Substitutions in a minibinder against a CopC domain-containing protein

The target is a CopC domain-containing protein: MKQTLLAGIALAFTATGAAAHSKAEETLPADAATVASVPYIEMRFNDAMRITVILMSGPDGEVELTRETGMDPVTEFRALPPRELPDGAYEVNWRGMSSDGHPMQGSFAFEIAN

The starting design is a 79-residue minibinder: VKEAKERLKKIAKEYRKLVKEYFPDSFIVDIKKDKGEYYLLVGVKYKDKNGKIKFTRIKAKLEDAREKVLEFLEEVKNQ

Modelled complex:
């Protein structure tokens, strides 16, 4: 039971406590950001990362993403939603393989409020 | 406290208006706090002269951001 957040404003749509691994150097939108629109997402990595799975969910359920580069290892990963995203809370979950063959995973969340 | 949060929203709106004049269709404006400092992030999706889709971004300390963002937008527009 997630009862530790009964108090007041802490009812925010918190990203899961299993926040993204440190291997995602930065994201756009930033984790926990509130932005007006998101025509694409970006993840940057220190070392090339082959993103094998990426899932985004929003207020209306799963959002299908189109990758910029497919399955190639990249230090800058980008993906585009199929349409303008409505206001609400979003979460991105990903899995990948680092250049030395280790499986990696992470997540970040943001809110769209226009 | 509350005024500071509203001030950041107004700053973000002003940057959104500025970026939209250069790239009306596809951009992100985000203000993030990192280690006690506020940064402006502006990401842009655009087509280059060959019709190829490109992405670029700038990250600047909020206090220094205006001139850097204008220079960034002019540089990208000329690509």
């Amino acid at each position: 039971m997630k009862q530790t957040l009964l108090a007041g404003i802490a009812l925010a749509f918190t990203a899961t406590g299993a926040a993204a691994h440190s291997k995602a150097e930065e994201t756009l939108p930033a984790d926990a950001a509130t932005v007006a629109s998101v025509p694409y997402i970006e993840m940057r990595f220190n070392d090339a990362m082959r993103i094998t799975v990426i899932l985004m969910s929003g207020p209306d359920g799963e959002v299908e993403l189109t990758r910029e580069t497919g399955m190639d290892p990249v230090t800058e990963f980008r993906a585009l939603p199929p349409r303008e995203l409505p206001d609400g809370a979003y979460e991105v979950n990903w899995r990948g393989m680092s250049s030395d063959g280790h499986p990696m995973q992470g997540s970040f969340a943001f809110e769209i409020a226009n | 406290v509350k005024e500071a949060k509203e001030r950041l929203k107004k700053i973000a709106k002003e940057y959104r208006k500025l970026v939209k004049e250069y790239f009306p269709d596809s951009f992100i404006v985000d203000i993030k706090k990192d280690k006690g400092e506020y940064y402006l992030l502006v990401g842009v999706k655009y087509k280059d002269k060959n019709g190829k889709i490109k992405f670029t971004r700038i990250k600047a300390k909020l206090e220094d951001a205006r001139e850097k963002v204008l220079e960034f937008l002019e540089e990208v527009k000329n690509q």

Every structure and binding effect here is a computer prediction, not a measurement.

1. Problem: The binder's I28, on strand 1, rests against target L28, P39 and Y40. Is I to W at position 28 likely to make the binder stickier? Solution: No, it is predicted to be far less sticky, and the starting design remains the current lead. The candidate cannot be placed reliably on the target, perhaps because tryptophan is too bulky for this nonpolar patch.

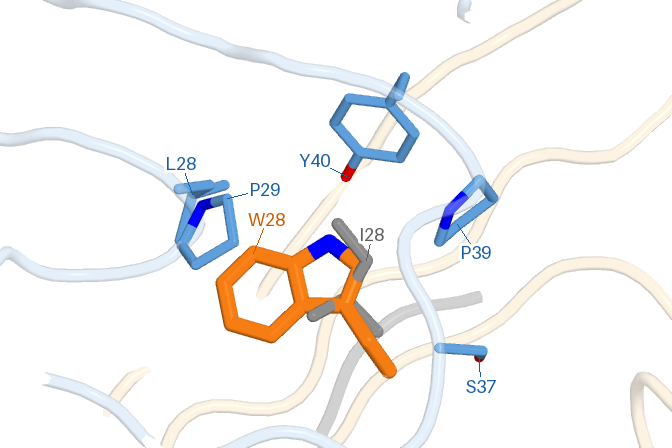
I to W at position 28, with the old side chain gray, the new one orange, and target L28, P39 and Y40 among the blue residues. Dashes in these pictures mark polar contacts in a single prediction; only those that persist from model to model count as bonds in the text.

2. Problem: The binder's L41, on strand 2, touches target L28. Is L to R at position 41 a gain-of-affinity substitution? Solution: Yes, predicted affinity improves greatly, and this candidate becomes the current lead. R41 hydrogen-bonds to the backbone of target T27, while binder D30 loses contact with target V35 and binder K59 no longer presses against target E26. Arginine's long reach and hydrogen-bonding tip probably outweigh those losses.

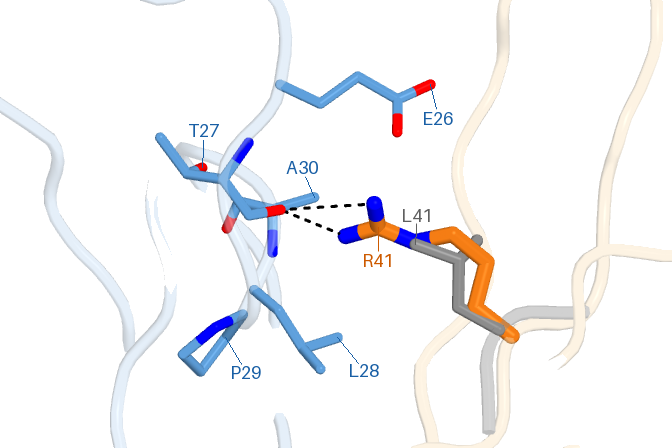
L to R at position 41, beside target T27, L28 and A30.

3. Problem: The binder's S26, in a loop, only grazes target P39. Is binding gained or reduced with S to T at position 26? Solution: Predicted binding is sharply reduced, so the current lead stays. T26 sits more fully against target P39, which does not explain the loss. Threonine's branched side chain may suit the loop's shape poorly.

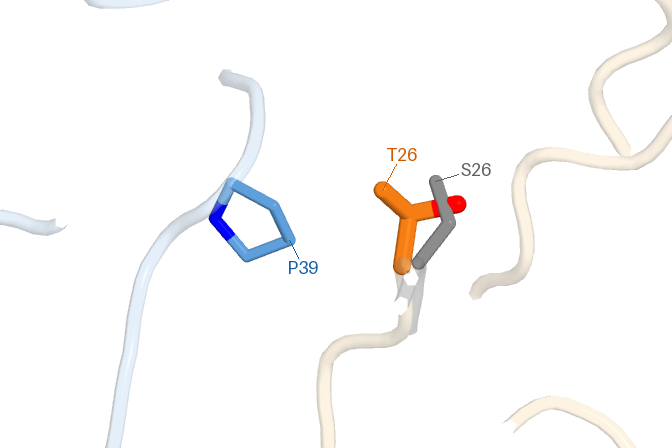
S to T at position 26, near target P39, with the old binder overlaid on the new pose.

4. Problem: The binder's D30, on strand 1, hydrogen-bonds to the backbone of target A30. Is D to Y at position 30 likely to make the binder stickier? Solution: No, it is expected to be much less sticky than the current lead, and no dependable bound arrangement emerges. A large aromatic ring probably cannot reproduce the close backbone contact of a short aspartate.

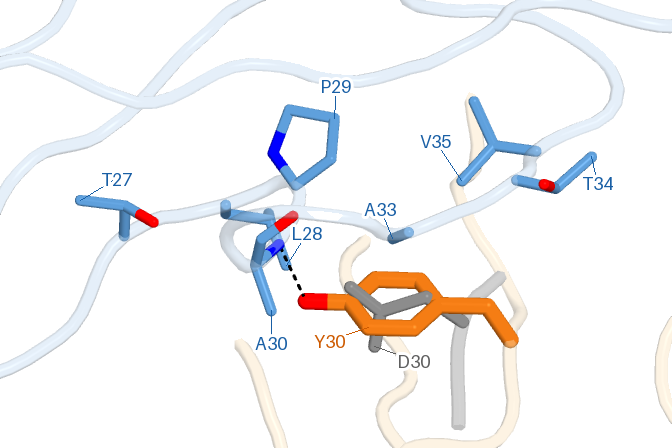
D to Y at position 30, beside target A30, A33 and V35.

5. Problem: The binder's K45, on strand 2, lies against target Y40 and L80. Is K to M at position 45 a gain-of-affinity substitution? Solution: No, computed affinity falls far below that of the current lead, and the binder's placement becomes uncertain. Methionine offers a similarly long chain without a charge, which suggests that lysine's positive tip matters.

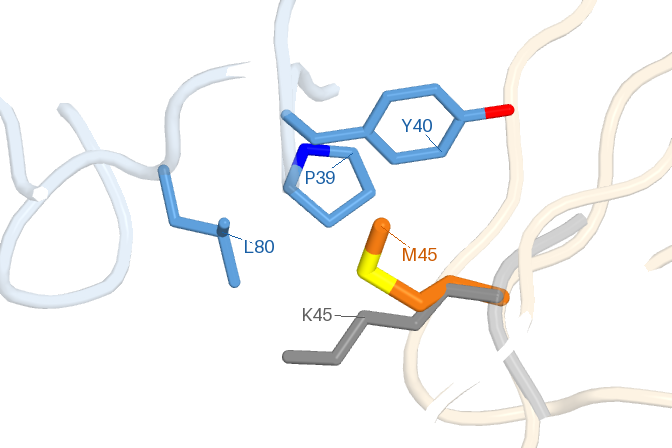
K to M at position 45, overlaid on the earlier design's pose near target P39, Y40 and L80.

6. Problem: The binder's K45 still contacts target Y40 and L80. Is binding gained or reduced with K to G at position 45? Solution: Modelled binding is greatly reduced, and the current lead stands. No trustworthy complex is obtained. Glycine removes both the charge and the contact surface, and its flexibility may also loosen the strand.

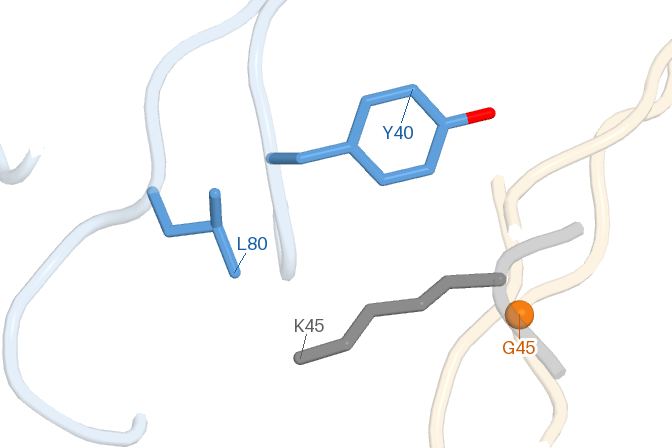
K to G at position 45, overlaid on the earlier design's pose near target Y40 and L80.

7. Problem: The binder's I28 sits among target L28, P39 and Y40. Is I to E at position 28 likely to make the binder stickier? Solution: No, it is predicted to be far less sticky than the current lead, with no reliable position on the target. Burying a carboxylate among largely nonpolar groups probably costs it contact with water and offers little in return.

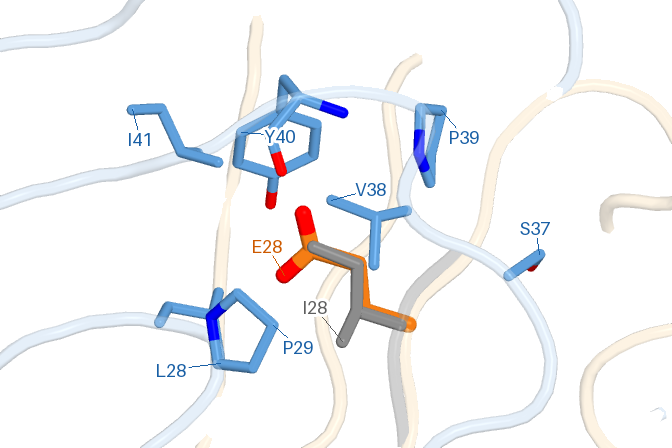
I to E at position 28, overlaid on the earlier design's pose near target L28, P39 and Y40.

8. Problem: The binder's D30 has its hydrogen bond to the backbone of target A30. Is D to L at position 30 a gain-of-affinity substitution? Solution: No, predicted affinity drops steeply, and the current lead keeps D30. How this candidate would dock is unclear. Leucine resembles aspartate in shape, but its side chain cannot hydrogen-bond, so polarity seems to matter here.

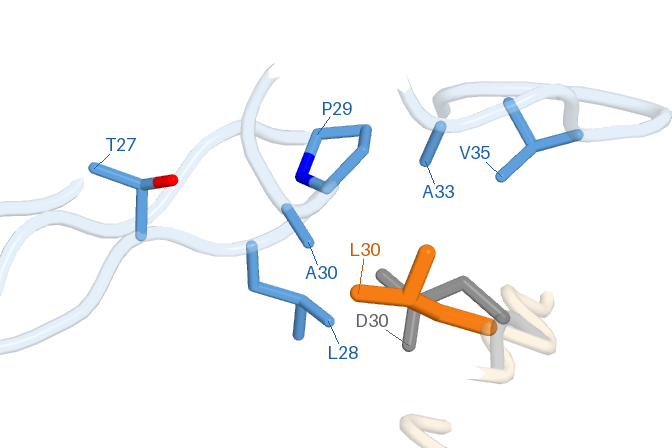
D to L at position 30, overlaid on the earlier design's pose near target A30, A33 and V35.

9. Problem: The binder's V44, on strand 2, makes a backbone hydrogen bond to target Y40. Is binding gained or reduced with V to F at position 44? Solution: Computed binding is reduced, so the current lead is retained. The hydrogen bond survives, but binder K45 loses contact with target L80. The larger ring may shift the neighbouring stretch of strand.

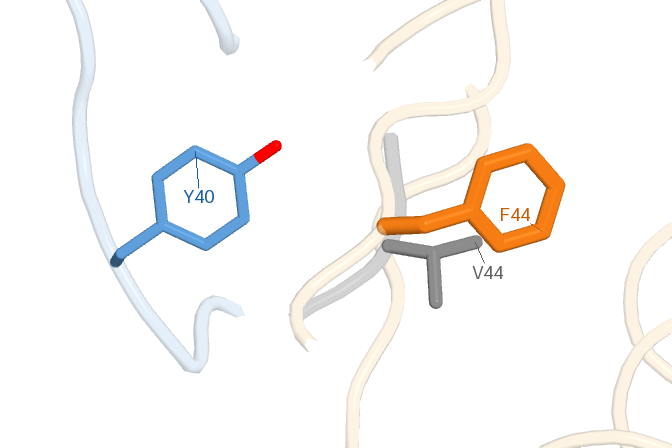
V to F at position 44, beside target Y40.

10. Problem: The binder's T56, on strand 3, has only glancing contact with target Y40. Is T to A at position 56 likely to make the binder stickier? Solution: Yes, it is predicted to be stickier, and A56 joins R41 in the current lead. Contact with target Y40 stays marginal and does not account for the gain. A smaller side chain may let the strand settle more comfortably.

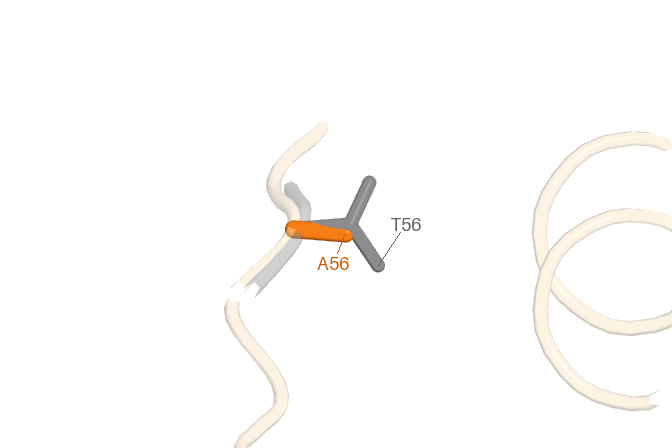
T to A at position 56, with no target residue close enough to be drawn.

11. Problem: The binder's A56 just brushes target Y40. Is A to V at position 56 a gain-of-affinity substitution? Solution: No, it greatly reduces modelled affinity, and the current lead keeps alanine. V56 touches target Y40 just as lightly, leaving the cause open. Valine branches near the backbone, as threonine does, and may crowd its neighbours within the binder.

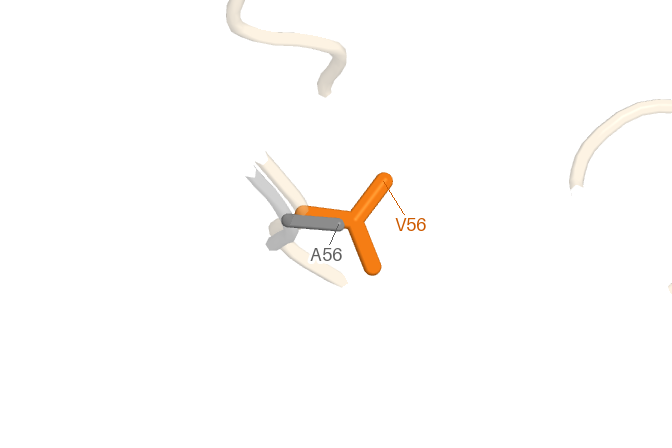
A to V at position 56, with no target residue near enough to show.

12. Problem: The binder's K45 leans on target Y40 and L80. Is binding gained or reduced with K to R at position 45? Solution: Neither; predicted binding is about unchanged, and the current lead keeps lysine. R45 preserves both contacts and adds a salt bridge to target E68. Either long, positive side chain seems to serve, with no evident benefit from the extra bridge.

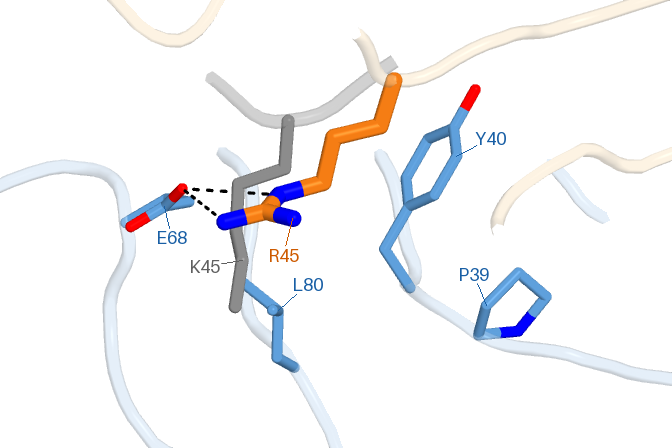
K to R at position 45, beside target Y40, E68 and L80.

13. Problem: The binder's R41 hydrogen-bonds to the backbone of target T27 and touches target A30. Is R to F at position 41 likely to make the binder stickier? Solution: No, it is expected to be far less sticky than the current lead. F41 lies against target E26, and binder D30 regains contact with target V35. Like leucine, phenylalanine cannot supply the hydrogen bond, which is probably what counts.

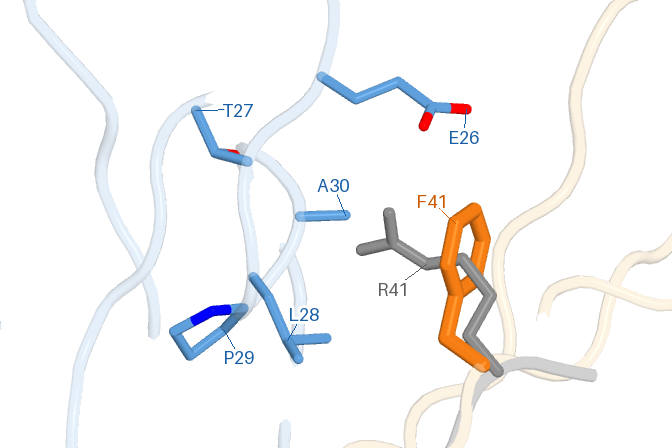
R to F at position 41, beside target E26, T27 and A30.

14. Problem: The binder's F55, on strand 3, nestles against target Y40, E68 and R78. Is F to L at position 55 a gain-of-affinity substitution? Solution: No, predicted affinity falls sharply, and the current lead stays. L55 touches target Y40, R78 and L80. Binder I28 trades target Y40 for P29 and V35, binder S26 leaves target P39, and binder V44 loses its hydrogen bond to target Y40. The flat aromatic ring may help hold the wider interface in register.

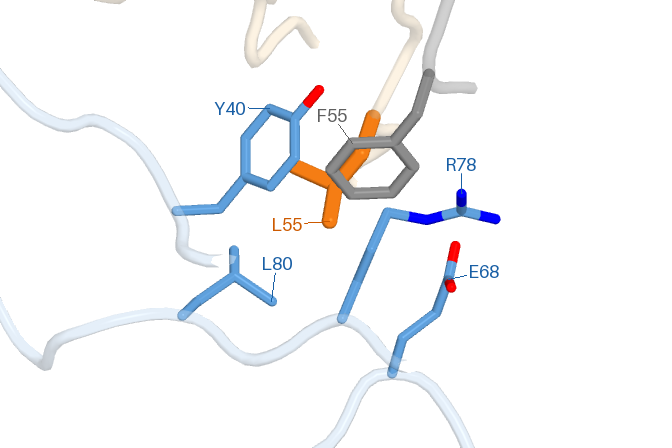
F to L at position 55, beside target Y40, E68, R78 and L80.

15. Problem: The binder's R16, on helix 1, contacts target A36. Is binding gained or reduced with R to V at position 16? Solution: Binding is predicted to be gained, and V16 enters the current lead. Valine still meets target A36, although binder S26 leaves target P39 and binder V44 loses its hydrogen bond to target Y40. A compact nonpolar side chain may suit alanine's methyl group better than a long charged one.

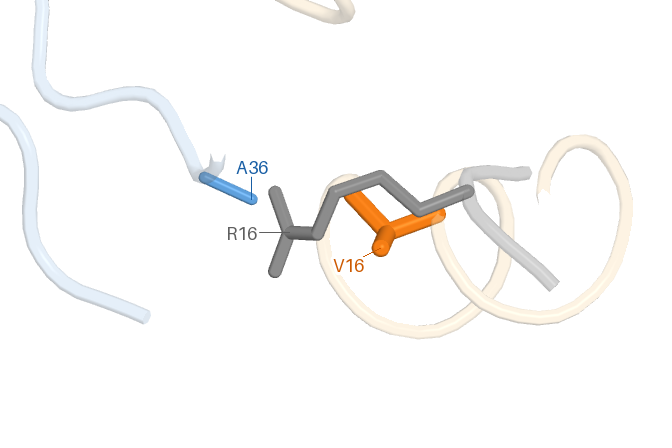
R to V at position 16, beside target A36.

16. Problem: The binder's A56 still only skims target Y40. Is A to L at position 56 likely to make the binder stickier? Solution: No, it is predicted to be less sticky than the current lead. L56 hardly reaches target Y40, and binder R57 no longer rests against target R44. The added bulk may disturb strand 3, though size is probably not the whole story, since the smaller valine cost more in an earlier background.

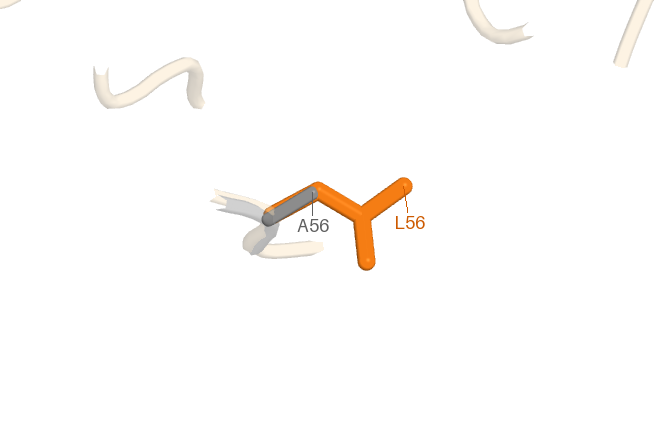
A to L at position 56, with no target residue within drawing range.

The best design overall is candidate 15, which combines L to R at position 41, T to A at position 56 and R to V at position 16. It is predicted to bind far better than the start, and its interface is modelled with confidence.

Its sequence is: VKEAKERLKKIAKEYVKLVKEYFPDSFIVDIKKDKGEYYLRVGVKYKDKNGKIKFARIKAKLEDAREKVLEFLEEVKNQ

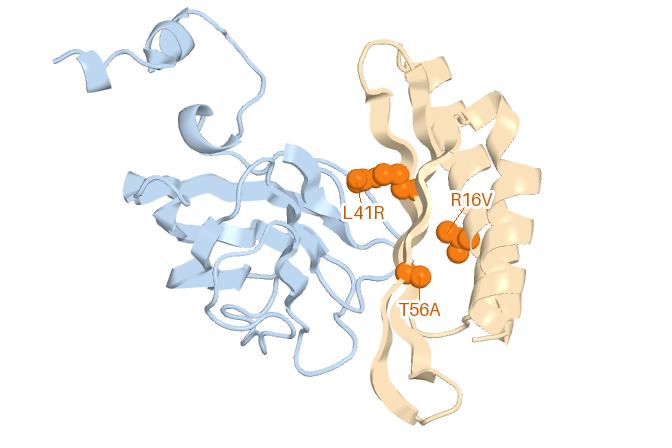
The whole final complex, with the target pale blue, the binder pale orange and the side chains that differ from the start as orange spheres.

What does this target want from a binder? The predictions favor close packing around target Y40, supplied by a medium-sized nonpolar side chain at binder position 28, an aromatic ring at 55, and lysine or arginine at 45. They also favor polar side chains that reach the target's backbone, with binder D30 bonding to A30 and binder R41 to T27. Valine is preferred to arginine at binder position 16, and alanine fares best of the residues tried at 56. Binder K32, R57 and K59 form salt bridges with target E26, and binder F27 makes a backbone hydrogen bond to target S37, though no candidate tests these positions.

On the binder, the predictions argue against great bulk or negative charge at 28, hydrophobic replacements at 30 and 41, and loss of the positive charge at 45 or the ring at 55. They also disfavor larger side chains at 26, 44 and 56.